The binder, an antibody Fv, covers a largely helical face of a carrier domain-containing protein from Pseudovibrio. A hydrophobic patch runs from one helix onto a neighbouring loop, and beside it lie an arginine, a pair of aromatic rings and an acidic rim.

Target: MTYSQAIRSFICDELTTDVSADEIPEDYDLLASGVLDSLALVRLIAWLGETFSLPINEMDLAPEDFLSVKAIDDFILKHEQKAVA

Starting design: VH: DVQLQESGPSLVKPSQTLSLTCSVTGDYISFDMWSWIRKFPGNRLEYMGYVLWDGFTSYNPSLKSRISITRDTSKNQYYLDLNSVTTEDTATYYCANETYGYWGQGTLVTVSA VL: DIVLTQSPATLSVTPGNSVSLSCRASQSVGSSLHWYQQKSHESPRLLIKFASNLVSGIPSRFSGSGSGTDFTLSINSVETEDFGMYFCQQIRSDPFTFGGGTKLEIK

Predicted structure:
């Protein structure tokens, strides 16, 4: 199961008002387009950590991990499967 | 774990510059945001501003002409400068990464002649 | 600036009873609202992120709800260590702002 809808909703509801959730292609570059500025990235990463119980404060993260809805979904799937609950 | 510690003067005279240092130790945090927040007598909290991982800063408009927040990543330190202080700037000053709930212990600064 | 109005200003409760604290925003903040506890001479302690996400290590008797302009922090079966100040903070738009706080005290 992908988390793309939850990701789109968070971006559109909490980070920007410029785009609708239905209009973000999963491979659309969120950084280059300006949808994710520096503050938005900080807020997105914080939300991911709390929502999906990921130990992001112990990870060495790069902006490339969050370039698109697909990249974010891949990131969640990769790290939730390895997390010890 | 990450620990934050404020340091600097506890007494500053009116019209001087208040300068504080936040020293950060412990784990590295990617995409960090470091904030200065103050608590006035009477329990009112004011968000003063922040500096982000890429150097972007944002300041409370009420302080914009007087405030500067800077960082030295080689020392893992963050600095607050507040110019032209008055007695109204008497408060407990905190540095924080509130995204992850890390706060310094706070330092009381009194502005008095 | 977005004004956050917390009520009541003071809430007296007997340990074991449950309480709810209110935070109302002057305009919508979506879910971009955090809750803090601050005891005397201590730093603020983050309890709830994004209106309803309980921070790791915070007791499950704490919960948050609401979105838009009306938010609630609930404490089921208040314990003696829960007494202190509670603040809401919006992070929707600069400058970020705090509510005036609610003091939770023993009845």
């Amino acid at each position: 199961m992908t988390y793309s809808q939850a990701i789109r909703s968070f971006i559109c509801d909490e980070l920007t008002t410029d785009v609708s959730a239905d209009e973000i292609p999963e491979d659309y570059d969120l950084l280059a387009s300006g949808v994710l500025d520096s503050l938005a990235l900080v807020r997105l990463i914080a939300w991911l950590g709390e929502t999906f119980s990921l130990p992001i404060n112990e990870m060495d993260l790069a902006p490339e991990d969050f370039l698109s809805v697909k990249a974010i979904d891949d990131f969640i799937l990769k790290h939730e499967q390895k997390a010890v609950a | 774990d990450v620990q934050l510690q404020e340091s600097g003067p506890s007494l500053v005279k009116p019209s001087q510059t208040l300068s504080l240092t936040c020293s950060v130790t412990g784990d590295y945090i990617s995409f960090d945001m470091w904030s200065w927040i103050r608590k006035f007598p009477g329990n009112r909290l004011e968000y003063m501003g922040y500096v982000l991982w890429d150097g972007f800063t944002s300041y409370n408009p009420s302080l914009k002409s007087r405030i500067s927040i800077t960082r030295d990543t080689s020392k893992n330190q963050y600095y607050l400068d507040l110019n032209s202080v008055t007695t109204e700037d008497t408060a407990t000053y905190y540095c924080a990464n509130e995204t992850y709930g890390y706060w310094g212990q706070g330092t009381l600064v009194t502005v008095s002649a | 600036d977005i004004v956050l109005t917390q009520s009541p200003a003071t809430l007296s409760v007997t340990p074991g009873n449950s309480v709810s604290l209110s935070c109302r925003a002057s305009q919508s903040v979506g879910s971009s609202l955090h809750w803090y506890q601050q005891k005397s001479h201590e730093s603020p302690r983050l309890l709830i992120k994004f209106a309803s996400n309980l921070v790791s290590g915070i007791p499950s008797r704490f919960s948050g709800s609401g979105s838009g302009t009306d938010f609630t922090l609930s404490i089921n079966s208040v314990e003696t260590e829960d007494f202190g100040m509670y603040f809401c903070q919006q992070i929707r738009s600069d400058p970020f702002t705090f509510g005036g706080g609610t003091k939770l005290e023993i009845k």

All structures here are predicted, and the changes in binding come from a computational assessment of those interfaces, not from measurement. Numbering is sequential along each chain. H: and L: mark the binder's heavy and light chains, and target residues carry no prefix. The starting design is the first lead.

## Variant 1

H:Trp53Gly removes a ring resting on Ser38, and L:Ser32Pro replaces a serine hydrogen-bonded to Glu14 and Arg43. If these mutations are built in, the target is predicted to find the binder a looser partner. No reliable pose emerges, so the lost serine bonds are only a plausible cause.

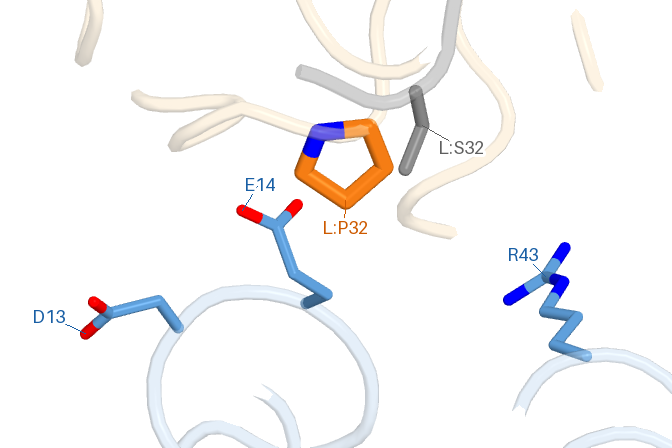
L:Ser32Pro near Glu14 and Arg43, with the old side chain gray, the new one orange and target residues blue. Throughout, dashed lines are the polar contacts of just the one model drawn; only those that persist from model to model count as bonds in the text.

## Variant 2

H:Phe31Gly removes the ring lying against Leu41, Ile45, Leu61, Ala62 and Pro63. H:Leu52Tyr changes a contact with Ser38 and Leu39, and H:Tyr100Pro a residue grazing Ile45, Ile56 and Asn57. Of the two designs, the better predicted binder is the current lead, by far. The variant cannot be placed confidently, but stripping the hydrophobic patch of its ring probably contributes.

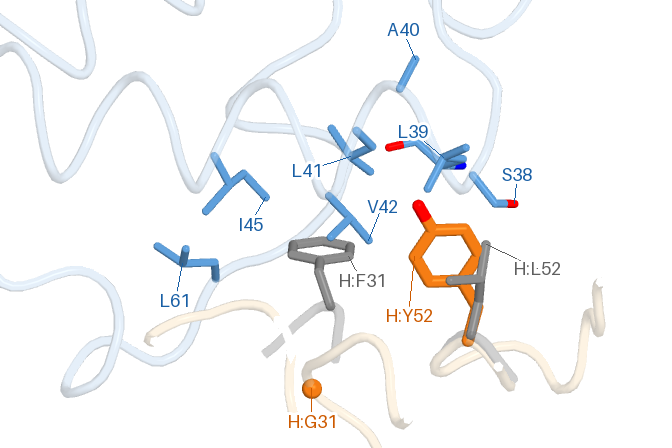
H:Phe31Gly and H:Leu52Tyr laid onto the earlier pose, near Leu39, Leu41 and Ile45.

## Variant 3

H:Asp54Met replaces a hydrogen-bond partner of Ser38, and L:Phe96Ile a ring against Leu39. As long as both are included, the binder is expected to underperform the current lead. Its pose is uncertain, though methionine is presumably a poor substitute for a carboxylate beside a hydroxyl.

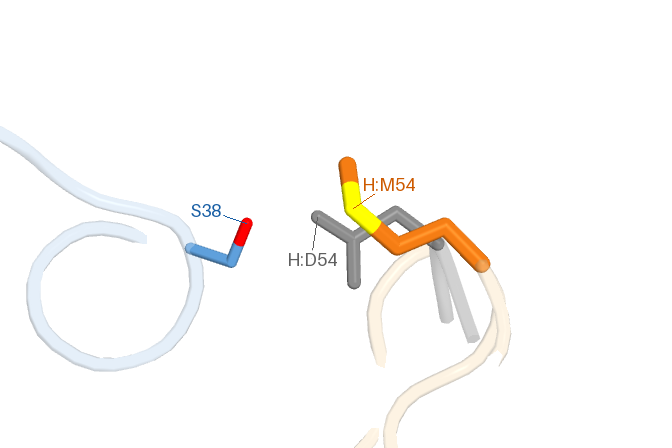
H:Asp54Met laid onto the earlier pose, beside Ser38.

## Variant 4

H:Phe31Asp changes the ring on the hydrophobic patch, and L:Phe50Tyr the ring against Phe10 and Trp47. With these installed, the model makes the binder a far looser partner. There is no dependable structure, but burying a charge among aliphatic side chains is likely to be expensive.

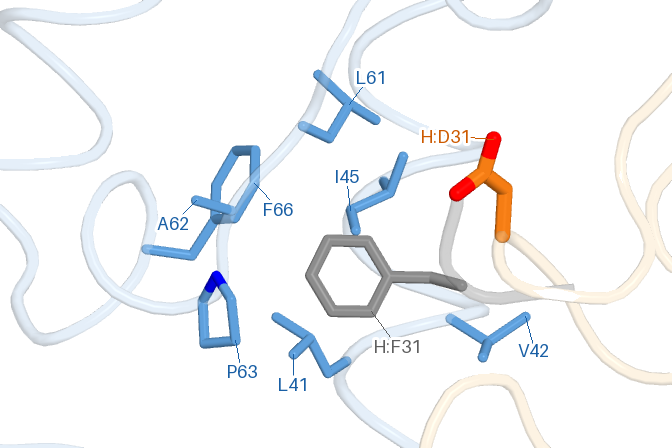
H:Phe31Asp among Leu41, Ile45, Leu61 and Pro63.

## Variant 5

H:Phe31Tyr adds a hydroxyl to the ring on the patch, while L:Asn53Ile replaces a residue skimming Glu50 and Thr51. Between this variant and the current lead, the prediction favors neither, and the lead stays. The tyrosine keeps the old contacts except Ala62, and the isoleucine leans on Glu50. Preserving an aromatic ring appears to preserve most of the packing.

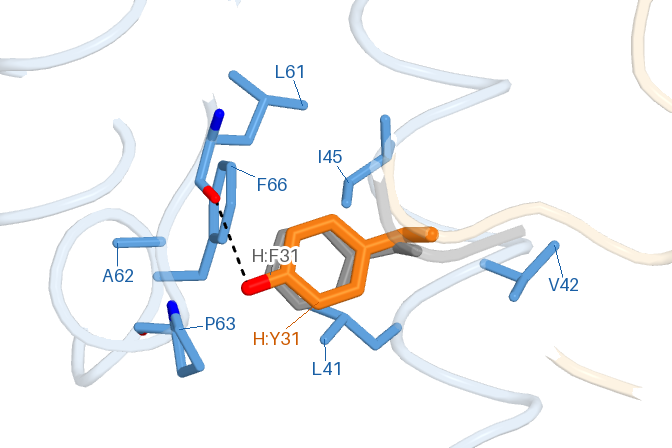
H:Phe31Tyr among Leu41, Ile45, Leu61 and Pro63.

## Variant 6

H:Tyr50Phe alters a ring on Leu39, H:Tyr100Asn a loosely engaged ring near Asn57, and L:Ser32Ala the serine bridging Glu14 and Arg43. Carrying these, the binder is predicted to fall short of the current lead. H:Phe50 still meets Leu39 and H:Asn100 bonds to Asn57, but the alanine makes no stable contact. H:Ser30 also releases the Met59 backbone, and H:Trp53 leaves Ser38. The new bond apparently cannot repay those losses.

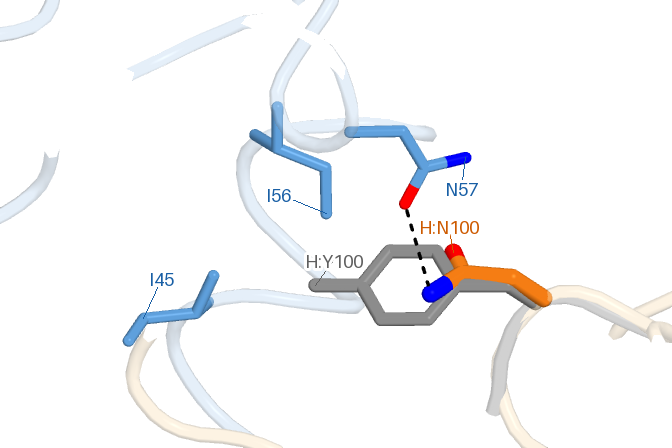
H:Tyr100Asn near Ile45, Ile56 and Asn57.

## Variant 7

H:Tyr28Arg and H:Tyr100Asp put charges in place of rings that brush Asn57, and L:Ile91Thr changes a residue whose backbone bonds to Arg43. If they go in, the target is expected to hold the binder more loosely. H:Arg28 forms a salt bridge with Asp60 and the Arg43 bond survives, but H:Ser30 loses Met59. A peripheral ion pair may be worth little against competing water.

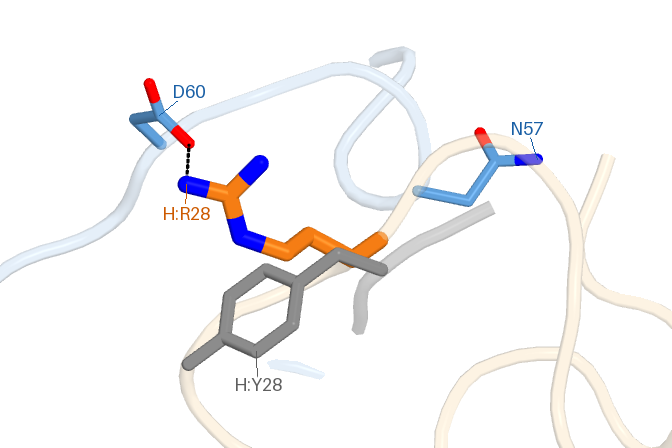
H:Tyr28Arg near Asn57 and Asp60.

## Variant 8

H:Asp54Lys reverses the charge beside Ser38, and H:Tyr100Asn returns near Asn57. L:Arg92Glu replaces an arginine that bonds to the Asp13 backbone and pairs with Glu14. Of the two designs, the current lead is the stronger in the model. The binder shifts pose, with neither new heavy-chain residue steadily engaged and L:Glu92 just reaching Asp37. Repulsion from the acidic rim may contribute.

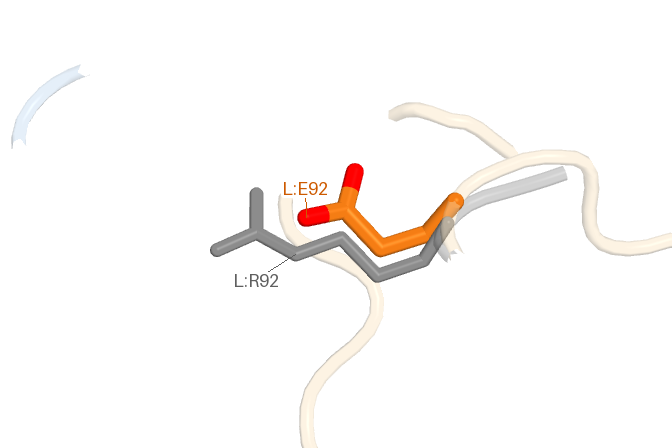
L:Arg92Glu with the old binder laid onto the new pose, and no target residue close enough to draw.

## Variant 9

H:Leu52Arg changes the contact with Ser38 and Leu39, L:Ser32Thr the link to Glu14 and Arg43, and L:Phe50Tyr the ring on Phe10 and Trp47. With all three included, predicted binding falls far below the current lead's. No pose is trustworthy, but a long, charged side chain seems ill suited to Leu39.

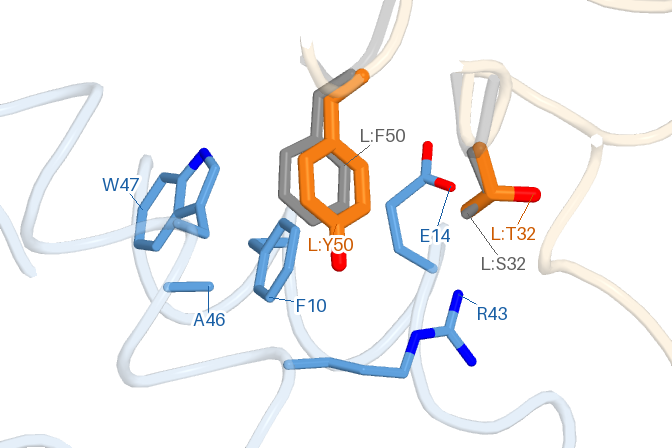
L:Phe50Tyr and L:Ser32Thr laid onto the earlier pose, near Phe10, Glu14, Arg43 and Trp47.

## Variant 10

H:Ser30Asp replaces a serine bonded to the Met59 and Leu61 backbone, H:Asp54Tyr the partner of Ser38, and H:Tyr102Thr a marginal neighbour of Asn57. If these are introduced, the target is predicted to find a much looser partner. The geometry is unresolved, though aspartate's inability to donate hydrogen bonds could matter.

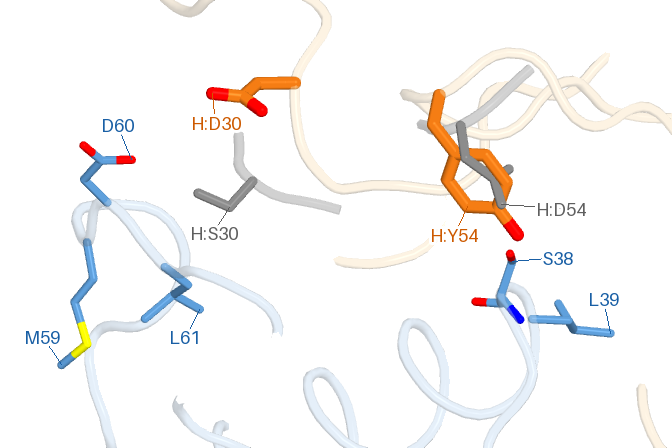
H:Asp54Tyr and H:Ser30Asp laid onto the earlier pose, near Ser38, Met59 and Leu61.

## Variant 11

H:Tyr28Phe and H:Tyr100Phe take the hydroxyls off rings near Asn57, and L:Arg92Lys shortens the cation holding Asp13 and Glu14. Neither this variant nor the current lead is the better modelled binder, so the lead stands. Both rings remain marginal, and the lysine merely grazes Thr16. The arginine's particular bonds therefore look dispensable.

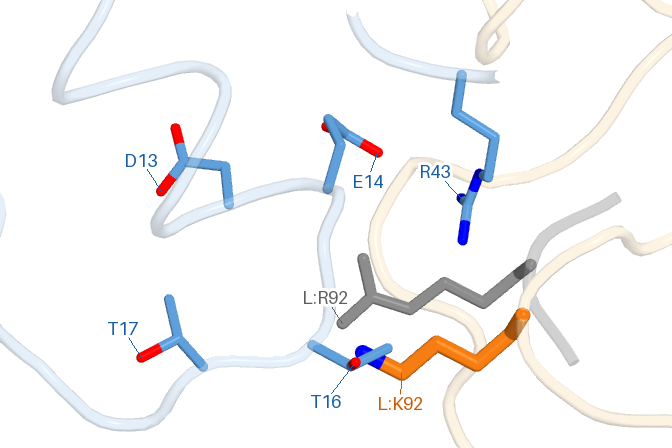
L:Arg92Lys near Asp13, Glu14 and Thr16.

## Variant 12

H:Leu52Trp enlarges the residue on Ser38 and Leu39, L:Val29Tyr enlarges one at the edge of Glu14, and L:Phe50Pro removes the ring on Phe10 and Trp47. As long as these are present, the binder is expected to trail the current lead badly. Without a credible pose, crowding and lost aromatic packing remain conjectures.

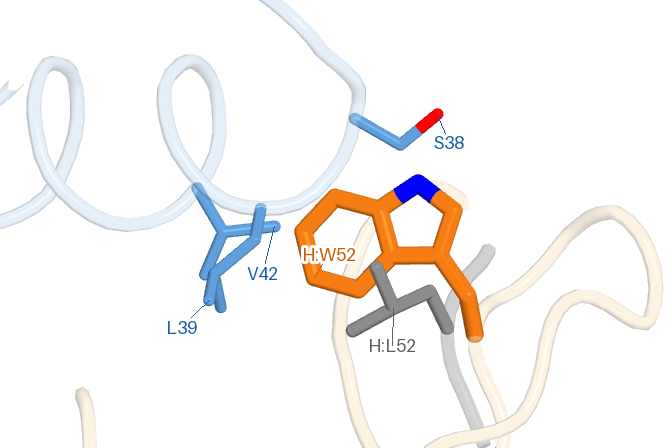
H:Leu52Trp laid onto the earlier pose, near Ser38, Leu39 and Val42.

## Variant 13

L:Gly30Ser adds a side chain where glycine scarcely reaches Glu14, and L:Ile91Asp puts an acid where the backbone bonds to Arg43. If both are engineered in, the target is predicted to find a tighter partner, and this variant becomes the current lead. L:Ser30 hydrogen-bonds to Glu14 and L:Asp91 keeps the backbone bond, although H:Ser30 loses Met59. The new bond, a negative charge near Arg43, or both could explain the gain.

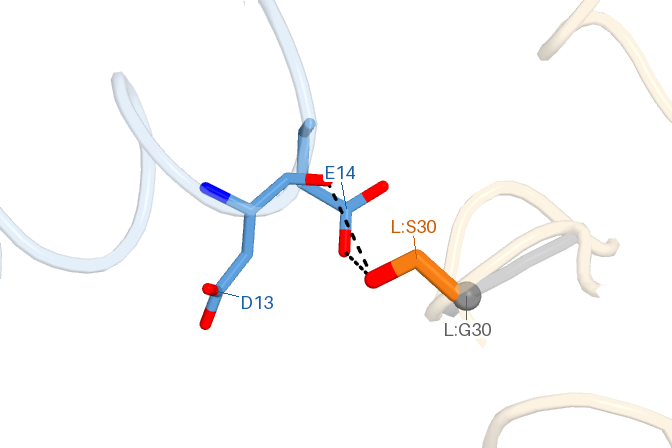
L:Gly30Ser beside Asp13 and Glu14.

## Variant 14

H:Ser30Thr adds a branch to the serine that rests on Leu61 and bonds to its backbone, and H:Met33Ile replaces a faint contact with Leu39 and Val42. Of the two designs, the better computed binder is the current lead. The isoleucine packs against both residues and other contacts appear, but the threonine disengages and L:Ser32 loses its backbone bond to Glu14. Those losses may outweigh the additions.

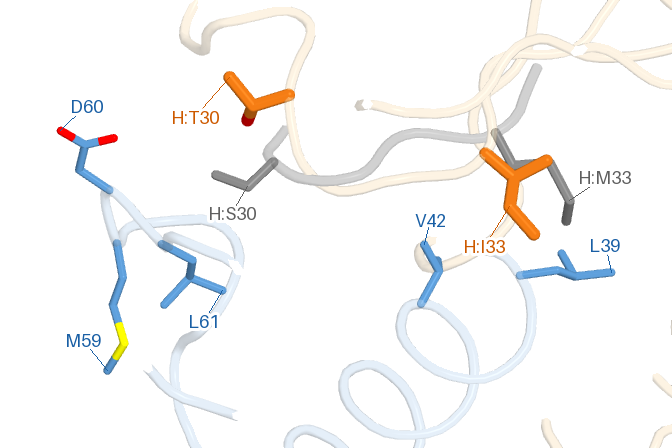
H:Met33Ile and H:Ser30Thr near Leu39, Val42 and Leu61.

## Variant 15

H:Tyr50Phe alters the ring on Leu39, L:Ser30Pro removes the hydroxyl bonded to Glu14, and L:Asp91Met the acid by Arg43. With these included, the binder is predicted to track the current lead closely, and they are not kept. The Leu39 packing and the backbone bond to Arg43 persist, while proline rests on Glu14. New bonds from L:Ser31 to Glu14 and from the L:Arg92 backbone to Arg43 may compensate for what is removed.

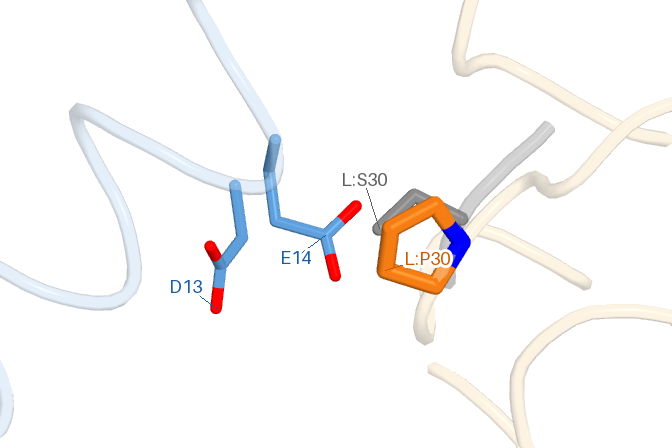
L:Ser30Pro beside Asp13 and Glu14.

## Variant 16

H:Leu52Ser shrinks the side chain on Ser38 and Leu39, and H:Thr99Ser the one on Ala46. If both are made, the modelled partnership is far looser. H:Ser52 only brushes Ser38, H:Ser99 only brushes Val42 and Ala46, and H:Ser30 stops packing against Leu61. Lost nonpolar contact is the likely cause, despite H:Met33 settling on Leu39 and H:Trp53 on Leu41.

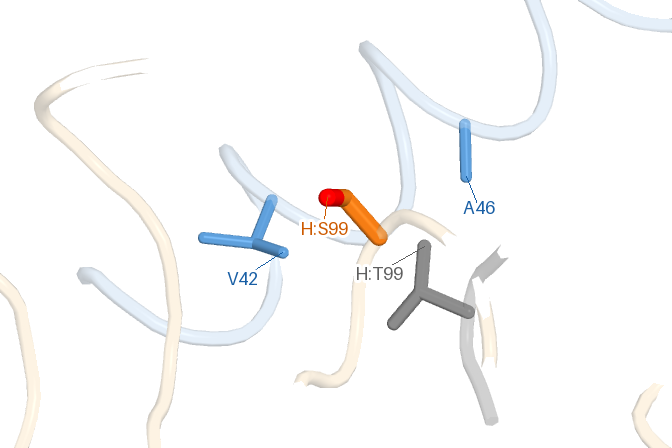
H:Thr99Ser near Val42 and Ala46.

## Variant 17

H:Ser30Tyr enlarges the serine on Leu61, while L:Ser31Arg and L:Asp91Ser change residues whose backbones bond to Glu14 and Arg43, respectively. Between variant and current lead, the prediction favors the lead. Both light-chain bonds remain and the arginine lies along Glu14, but the tyrosine hardly meets Leu61. Losing the hydrogen bond there probably contributes.

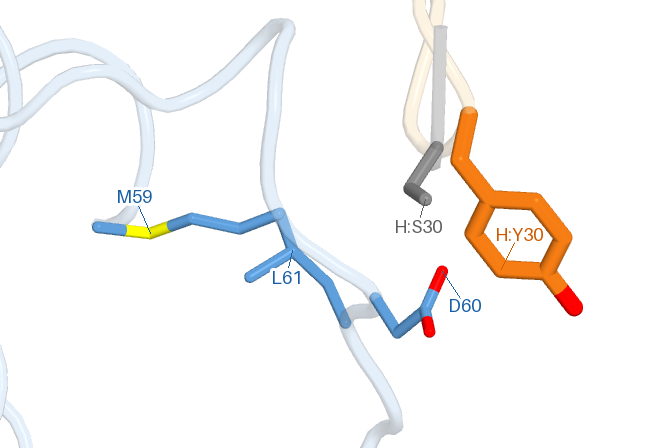
H:Ser30Tyr near Met59, Asp60 and Leu61.

## Variant 18

H:Tyr28Ile replaces a ring skimming Asn57 and Asp60, H:Trp53Phe trims the ring on Ser38, and L:Arg92Lys changes a residue now bonded to the Asp13 and Glu14 backbone. With these included, the binder is predicted to outbind the current lead, and they are kept. H:Ile28 has no lasting contact, H:Phe53 reaches Val42 as well as Ser38, and L:Lys92 holds Asp13. H:Ile29 gains packing on Asn57 and H:Tyr100 on Ala46, while H:Ser30 and H:Thr99 lose theirs. Since the lysine also appears in a neutral variant, the heavy-chain mutations may matter more, but none is isolated.

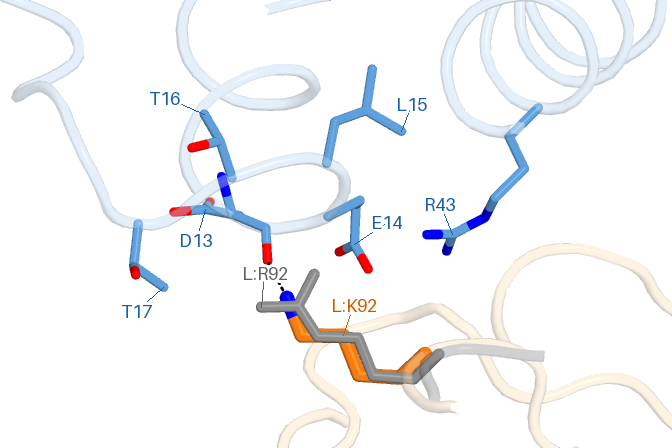
L:Arg92Lys near Asp13, Glu14 and Arg43.

## The resulting design

The best design is variant 18, which carries H:Tyr28Ile, H:Trp53Phe, L:Gly30Ser, L:Ile91Asp and L:Arg92Lys. Its predicted binding is far better than the starting design's. The interface, modelled with moderate confidence, also shows a salt bridge from L:Asp91 to Arg43.

Final design: VH: DVQLQESGPSLVKPSQTLSLTCSVTGDIISFDMWSWIRKFPGNRLEYMGYVLFDGFTSYNPSLKSRISITRDTSKNQYYLDLNSVTTEDTATYYCANETYGYWGQGTLVTVSA VL: DIVLTQSPATLSVTPGNSVSLSCRASQSVSSSLHWYQQKSHESPRLLIKFASNLVSGIPSRFSGSGSGTDFTLSINSVETEDFGMYFCQQDKSDPFTFGGGTKLEIK

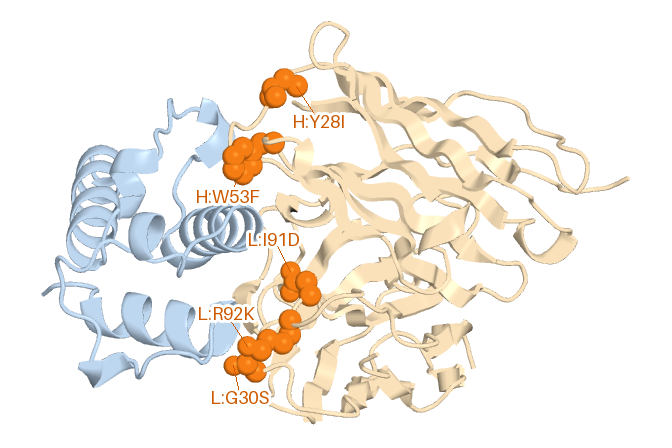
The whole final complex, with the target pale blue, the binder pale orange and side chains that differ from the start as orange spheres.

Because every variant combines mutations, preferences at single positions are inferences. On the hydrophobic face, the predictions favor an aromatic ring at H:31, leucine at H:52, and rings at H:50 and L:96 against Leu39. They also favor keeping L:Phe50 against Phe10 and Trp47, and aromatic residues at H:53 and H:100.

Around that core they favor small, polar side chains: H:Ser30 by the Leu61 loop, H:Asp54 for Ser38, and serines from L:30 to L:32 around Glu14. Aspartate suits L:91 beside Arg43, although methionine there with proline at L:30 does about as well. A positive charge suits L:92 at the acidic rim.

The predictions argue against glycine or an acid at H:31, much larger or smaller residues at H:52, replacing H:Ser30 or L:Ser32, and reversing the charges at H:54 and L:92. A new contact at the edge seems a poor trade for disturbing these positions.